# Changing a nanobody's interface with an SCP domain-containing protein

The target is an SCP domain-containing protein from Pteriomorphia.

Target sequence: MVRSHNALRQCHGCSDLSQAEDLSKDAQMWADIIAEKGFLQYSELSGRGENIIFLDTNGLDPTGAEVTKMWYGQQKFHDFNNPRWRKDTMNFSQVVWRSTSEIGVGVAKIKGRDKMVVVAQYRPAGNGNMPGEFRKNVPPPHQ

Starting nanobody, numbered sequentially along its chain: QVQLQESGGGLVQAGGSLRLSCAASGNVTFGLLAGWYRQAPGKEREFVAAITKDGGAYYADSVKGRFTISRDNAKNTVYLQMNSLKPEDTAVYYCASSLRNYWGQGTQVTVSS

Modelled complex:
């Protein structure tokens, strides 16, 4: 997870993330909560960015690199010429958010199903939509 | 050094009540999430309840309506009020902010029929 984030962040000229144990503990507890609910709900924890995905496993758990690619794939909907917050790009923009420095990850299986949830939490939070924030924090990939 | 200490377990008859407490010591406070997990013999550890710093509470379906989680940020303490206890609630209860790093041995709750 962290290595795959950092490979993509380097492509955007952003510094590497480090794993924070307290973020991973919170992400794991949130993953357990929403696995019990069975549907996506963001934690809204103060000062935390958050990416969440529910996945069918079919007996084979996805890798952290595969999950990262799913979130990063939202880049295809992002307009680098008019960067701003969008619901359909918010996973991508958090992966590459320049000022974010830390990540934590939690994973939970959904009882009685071949499904799982992955929660990533980030600090400082990305996706702030003050003027200029997206242009500064979501740079285009290297040219 | 960080320590979480669970207390309040014991033997109780079905339909009874217990209140669990978890205290954090030192300069450590509970983070944005704190919660309770339990593990019955021969079973996997399972989520019971969690509470956010601002008081939002979440429960496993098996305990919803019977258990109430609360926290006292000034005392660095998290509580689990367990009402209408069932034999199926028999387990060791762990206070934690994660599944991996439980402090202490937990507190045993045994519900007899």
């Amino acid at each position: 997870m962290v290595r795959s984030h950092n490979a993509l962040r380097q492509c955007h000229g952003c510094s590497d993330l480090s794993q924070a144990e307290d973020l991973s503990k919170d992400a794991q507890m949130w993953a357990d909560i929403i696995a019990e609910k069975g549907f996506l709900q963001y934690s809204e924890l103060s000062g935390r960015g958050e990416n969440i995905i529910f996945l069918d496993t079919n007996g084979l758990d996805p890798t952290g690199a595969e999950v990262t690619k799913m979130w990063y794939g939202q880049q295809k909907f992002h307009d680098f010429n008019n960067p701003r917050w969008r619901k359909d790009t918010m996973n991508f923009s958090q992966v590459v958010w320049r000022s974010t420095s830390e990540i934590g990850v939690g994973v939970a299986k959904i009882k009685g199903r071949d499904k799982m949830v992955v929660v990533a939490q980030y600090r400082p939070a990305g996706n702030g939509n003050m003027p200029g924030e997206f242009r500064k924090n979501v740079p285009p990939p290297h040219q | 050094q960080v320590q979480l200490q669970e207390s309040g377990g014991g033997l109780v008859q079905a339909g009874g009540s217990l209140r669990l407490s978890c205290a954090a010591s030192g300069n450590v406070t509970f983070g944005l999430l704190a919660g309770w997990y339990r593990q019955a013999p021969g079973k996997e550890r399972e989520f019971v309840a969690a509470i956010t710093k601002d008081g939002g509470a979440y429960y496993a379906d098996s305990v919803k309506g019977r258990f109430t989680i609360s926290r006292d940020n000034a005392k660095n303490t998290v509580y689990l009020q367990m009402n209408s206890l069932k034999p199926e609630d028999t387990a060791v209860y762990y206070c934690a902010s994660s599944l991996r790093n439980y402090w202490g041995q937990g507190t045993q709750v045994t519900v007899s029929s």

All structures and outcomes here are computed predictions, and none was measured in an assay.

## 1. Mutant A34L, T52I, S98I, L99D

These swaps were predicted to diminish binding sharply, so the starting design remained the template. Binder Leu99 in CDR3 had rested on target Gln28, while the other three residues only grazed the target. No reliable pose emerged, leaving the cause open.

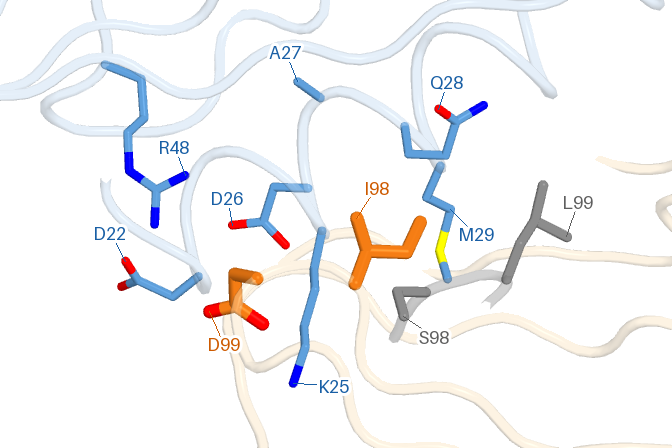
S98I and L99D overlaid on the earlier pose near target Lys25, Gln28 and Met29, with old side chains gray, new ones orange and target residues blue. Each close-up shows one of several predicted models, with close polar atoms joined by dashes; some don't hold up in repeat predictions, and the text doesn't count them.

## 2. Mutant A96V, S97L, L99K

This CDR3 trio was superior by the score and became the template. Binder Ala96 had only brushed target Met29, whereas valine settled against both Met29 and Lys25, plausibly filling a small hydrophobic gap. Leu97 and Lys99 made little contact. The backbone of binder Leu33 also gained a hydrogen bond to target Lys25.

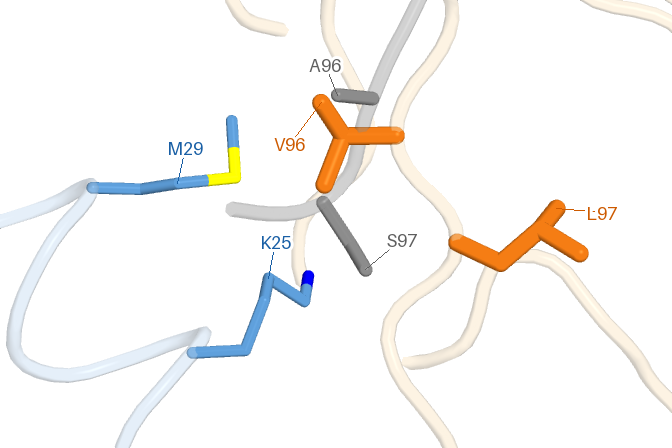
A96V and S97L beside target Lys25 and Met29.

## 3. Mutant L32F, A50R, Y59W, K99Y

The mutant was far inferior by the score. Binder Leu32 in CDR1 had lain against target Leu45 and Arg48, and the other sites were marginal contacts. All four swaps added bulk, so crowding is possible, but no dependable pose was found to check it against.

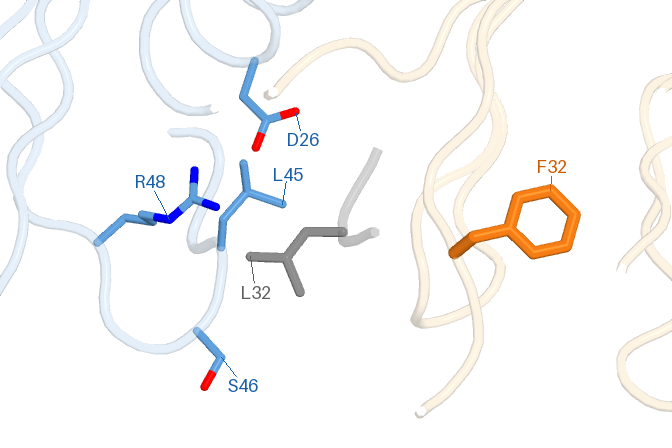
L32F overlaid on the earlier pose near target Leu45 and Arg48.

## 4. Mutant L32A, G56R, L97S

A large boost in predicted binding made this the new template. Binder Gly56 in CDR2 had no lasting contact, but arginine hydrogen-bonded to the backbone of target Ser43 and Glu44. Its long side chain suits reaching a loop's exposed carbonyls, though its share of the gain was not isolated. Binder Ala32 kept target Leu45 while releasing Arg48, and position 97 returned to serine, still skimming target Lys25.

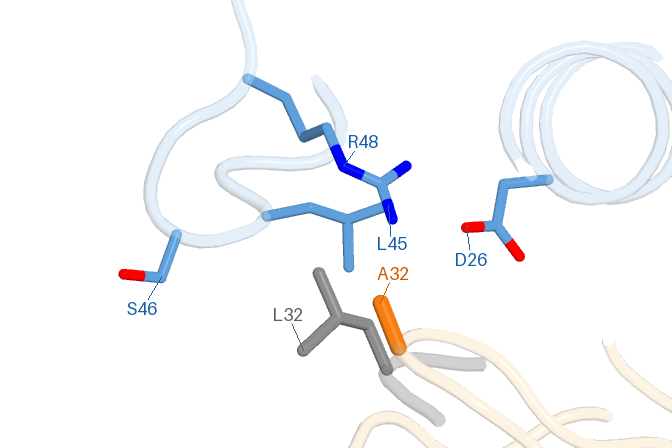
L32A near target Asp26, Leu45 and Arg48.

## 5. Mutant T52E, S97P, R100K

By the score, this mutant was inferior. Binder Glu52 touched target Leu45 as threonine had, and Pro97 stayed peripheral. Lys100 traded arginine's contact with target Glu21 for Ser24, Lys25, Gln28 and a hydrogen bond to the Val105 backbone. However, binder Arg56 lost its loop bonds and Tyr58 left target Lys37, which may have outweighed those additions.

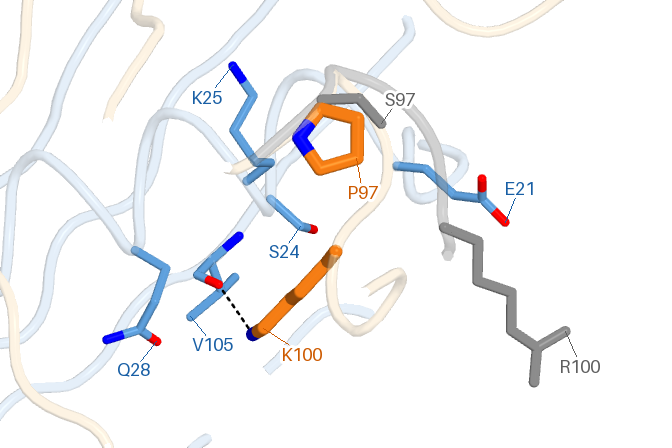
R100K and S97P near target Glu21, Lys25 and Val105, with the old binder overlaid on the new pose.

## 6. Mutant A34R, R56N, V96I

Predicted binding fell steeply. Binder Asn56, presumably too short, lost arginine's bonds to target Ser43 and Glu44. Ile96 gave up valine's snug contact with target Lys25 and Met29, and Arg34 grazed Met29 just as alanine had. Two features acquired by the template had gone at once.

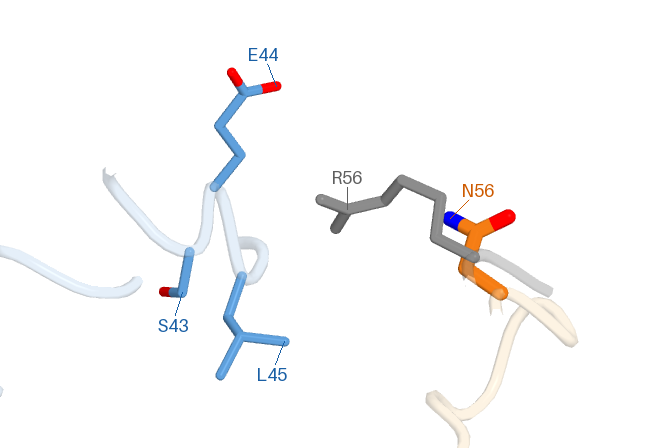
R56N beside target Ser43, Glu44 and Leu45.

## 7. Mutant G35A, Y58W, Y102M

These swaps proved far inferior by the score. Binder Tyr58 in CDR2 had spanned target Trp30, Ile33 and Lys37, but tryptophan held only the first two. Met102 lost tyrosine's contact with target Lys25, and Ala35 added no real packing. Binder Phe47 also slipped off target Asp32, suggesting a looser fit along the helix.

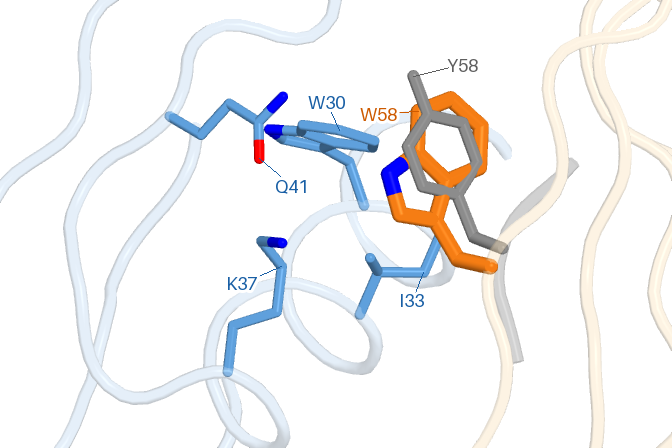
Y58W near target Trp30, Ile33 and Lys37.

## 8. Mutant L33D, T52Y, V96Q, S98R

This combination was predicted to diminish binding greatly and gave no trustworthy pose. Binder Leu33 had nestled against target Asp26 and Met29, and Val96 against Lys25 and Met29. Polar replacements probably suit the greasy methionine poorly, and an aspartate could repel Asp26.

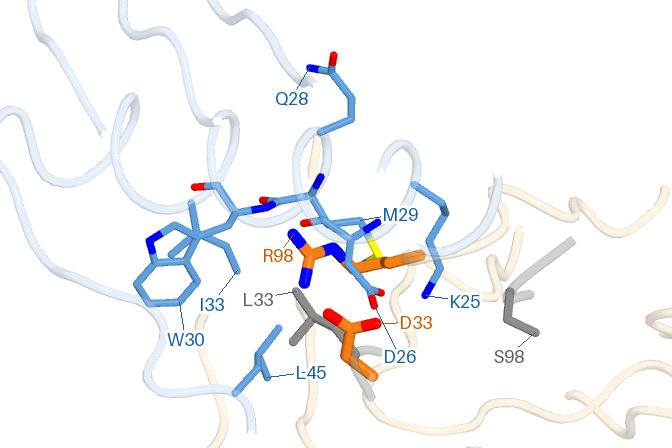
S98R and L33D overlaid on the earlier pose near target Lys25, Asp26 and Met29.

## 9. Mutant L33F, A50Q, Y58L

The score placed this mutant far below the template. Binder Leu33 and Ala50 had both touched target Met29, where larger side chains may not fit, and leucine removed the ring at 58. With no credible pose, these explanations remained guesses.

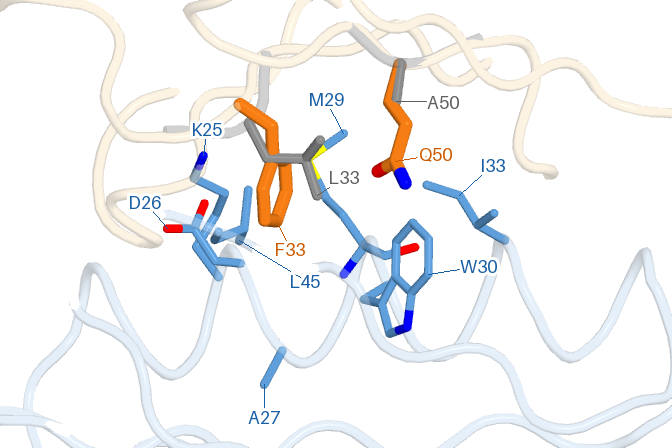
L33F and A50Q overlaid on the earlier pose near target Met29, Trp30 and Ile33.

## 10. Mutant L33P, G35L, S98N, Y102D

Binding was predicted to drop heavily, and the pose was unresolved. Proline lacks an amide hydrogen and restricts the backbone, so it could have disturbed binder position 33's bond to target Lys25. Asp102 also removed a ring that had leaned on that lysine.

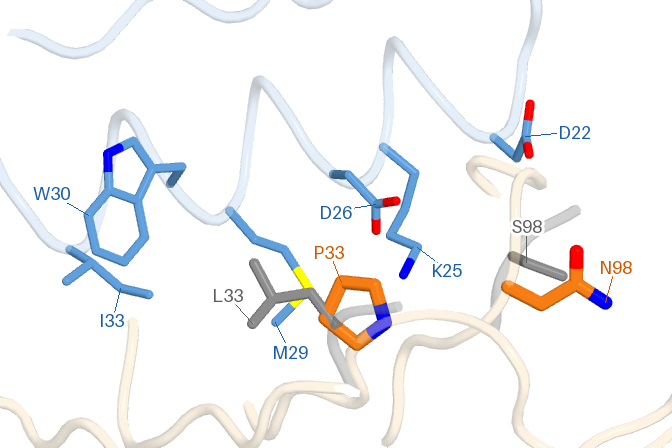
L33P and S98N overlaid on the earlier pose near target Lys25, Asp26 and Met29.

## 11. Mutant S98T, R100V, Y102K

The three CDR3 swaps were inferior by the score. Binder Thr98 pressed on target Asp22, Lys25 and Asp26, closer than serine had, and Val100 exchanged the Glu21 contact for a backbone bond to Lys25. Lys102, however, lost tyrosine's hold on target Lys25, perhaps through like-charge repulsion.

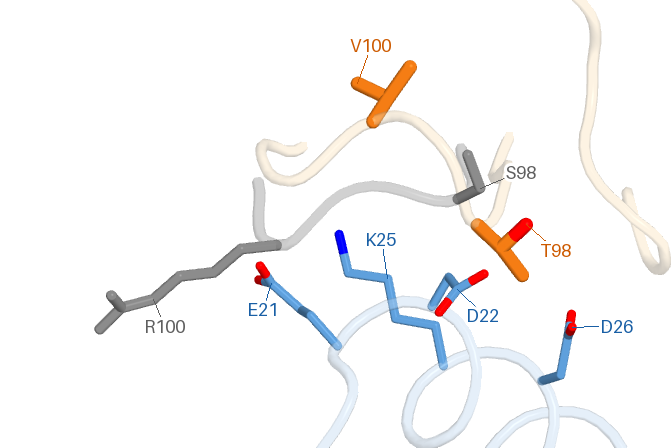
S98T and R100V beside target Glu21, Asp22, Lys25 and Asp26.

## 12. Mutant F30L, G35S, Y58V, S98N

These changes were predicted to diminish binding markedly. Binder Phe30 had made a backbone bond to target Lys25, and valine seems too small to cover Tyr58's patch on target Trp30, Ile33 and Lys37. No convincing pose showed which swap mattered.

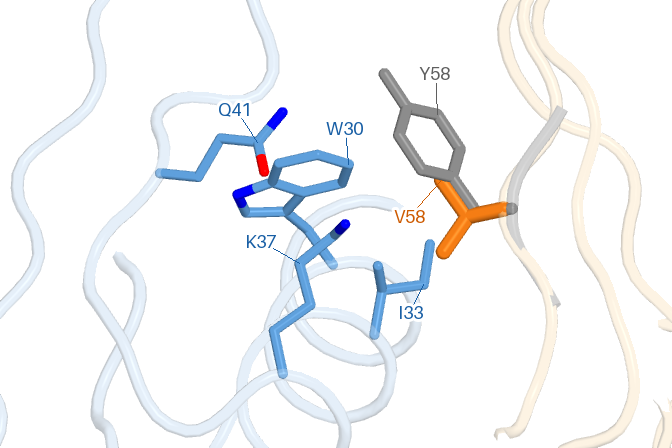
Y58V overlaid on the earlier pose near target Trp30, Ile33 and Lys37.

## 13. Mutant Y58F, S97L, K99R, R100I

The result was far inferior by the score, and the contacts do not explain why. Binder Phe58 kept all of tyrosine's partners, and Leu97 stayed marginal. Arg99 reached target Asp22, while Ile100 left Glu21 and bonded to Lys25 through its own backbone.

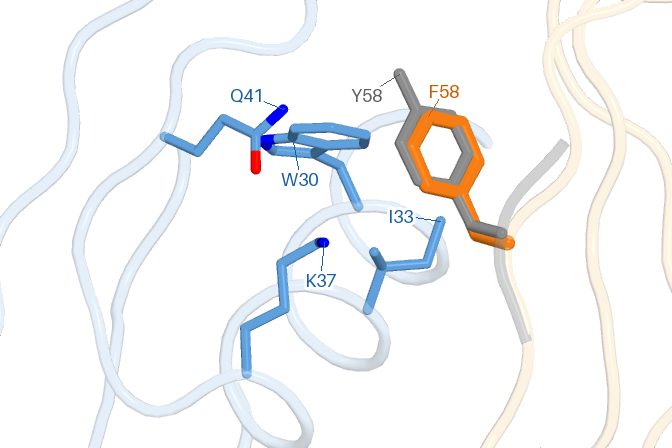
Y58F against target Trp30, Ile33 and Lys37.

## 14. Mutant L33Y, T52N, S97G

Modelled binding suffered a large loss, with no well-defined pose. Tyrosine at binder position 33 may be too bulky beside target Asp26 and Met29, as suspected for phenylalanine. Asn52 also removed the threonine methyl group near target Leu45.

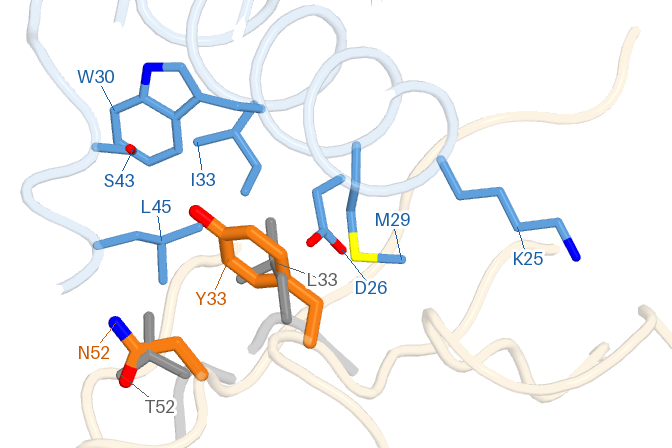
L33Y and T52N near target Asp26, Met29 and Leu45.

## 15. Mutant A32D, V96A, R100Y

Against the template, this mutant was far inferior by the score. Binder Asp32 kept target Leu45 and formed a salt bridge with Arg48, but sat close to the like-charged Asp26. Ala96 lost valine's packing on target Lys25 and Met29, while Tyr100 made the backbone bond to Lys25. Repulsion and lost packing may both have contributed.

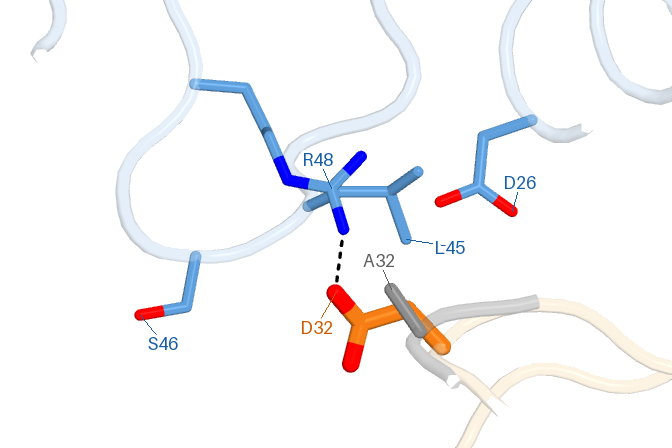
A32D near target Asp26, Leu45 and Arg48.

## 16. Mutant F30L, R56T, R100V

The swaps were predicted to diminish binding substantially. Binder Thr56, like asparagine before it, lost the bonds to target Ser43 and Glu44. Leu30 lost its backbone bond to target Lys25 as Val100 gained one. A new salt bridge from binder Lys99 to target Asp22 evidently did not compensate.

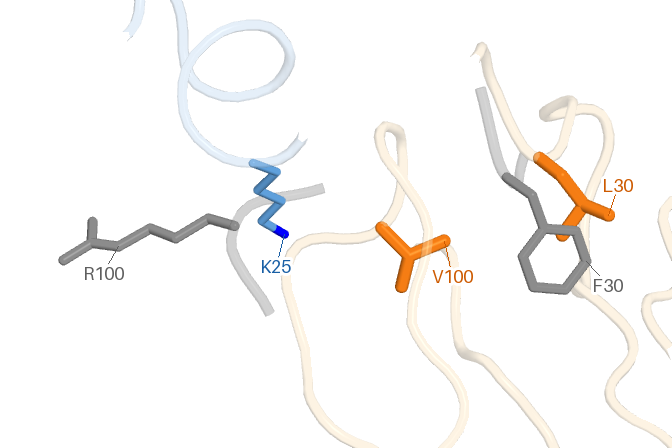
R100V and F30L near target Lys25, with the old binder overlaid on the new pose.

## 17. Mutant F30L, L33M, R100G, Y102W

This set was superior by the score and became the template. Binder Trp102 covered target Lys25, Gln28 and Met29, where tyrosine had reached only Lys25. Flexible Met33 lost leucine's backbone bond but kept target Asp26 and Met29 and added Leu45, which binder Ala32 released.

Binder Leu30 lost its bond to target Lys25, Gly100 gained one, and Lys99 paired with target Asp22. The same changes in bonding had appeared in mutant 16, so the wider packing at 33 and 102, with Arg56 retained, is the likelier source of the gain.

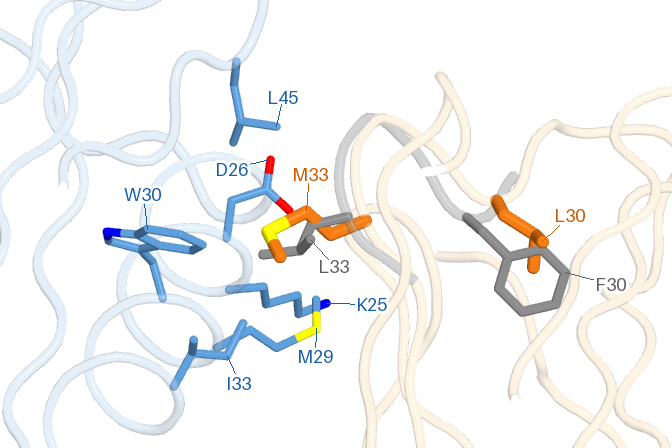
L33M and F30L near target Lys25, Asp26, Met29 and Leu45.

## The best design

Mutant 17 was the best overall, far superior to the start by the score and with a confidently predicted interface. It carried F30L, L32A, L33M, G56R, A96V, L99K, R100G and Y102W.

Final sequence: QVQLQESGGGLVQAGGSLRLSCAASGNVTLGAMAGWYRQAPGKEREFVAAITKDGRAYYADSVKGRFTISRDNAKNTVYLQMNSLKPEDTAVYYCVSSKGNWWGQGTQVTVSS

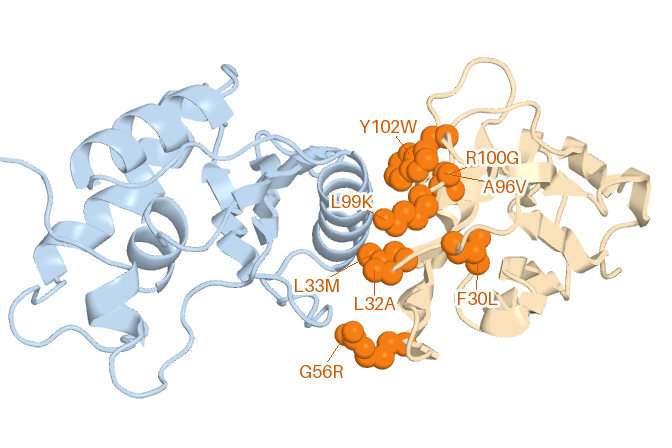
The final complex, with the target pale blue, the binder pale orange and side chains that differ from the start as orange spheres.

## What the predictions favor

Swaps always came in groups, so these preferences are inferences. The predictions favor hydrophobic cover around target Met29: a flexible methionine at binder position 33, a compact valine at 96 and a broad tryptophan at 102. They also favor tyrosine at 58 across target Trp30, Ile33 and Lys37, and a long arginine at 56 reaching the Ser43 and Glu44 backbone.

Polar contacts complete the modelled interface, with binder Lys99 paired with target Asp22, Ser98 bonded to Asp26 and the Gly100 backbone to Lys25. The framework contributes through binder Tyr37 on target Asp32, Phe47 on Asp32 and Ile33, and Glu46 on Lys111, though these were never varied.

The predictions argue against short residues at 56, acids near target Asp26, rings at 33, larger residues at 35 or 50, and giving up the aromatic at 102. An added salt bridge or hydrogen bond did not rescue mutants that had lost these central contacts.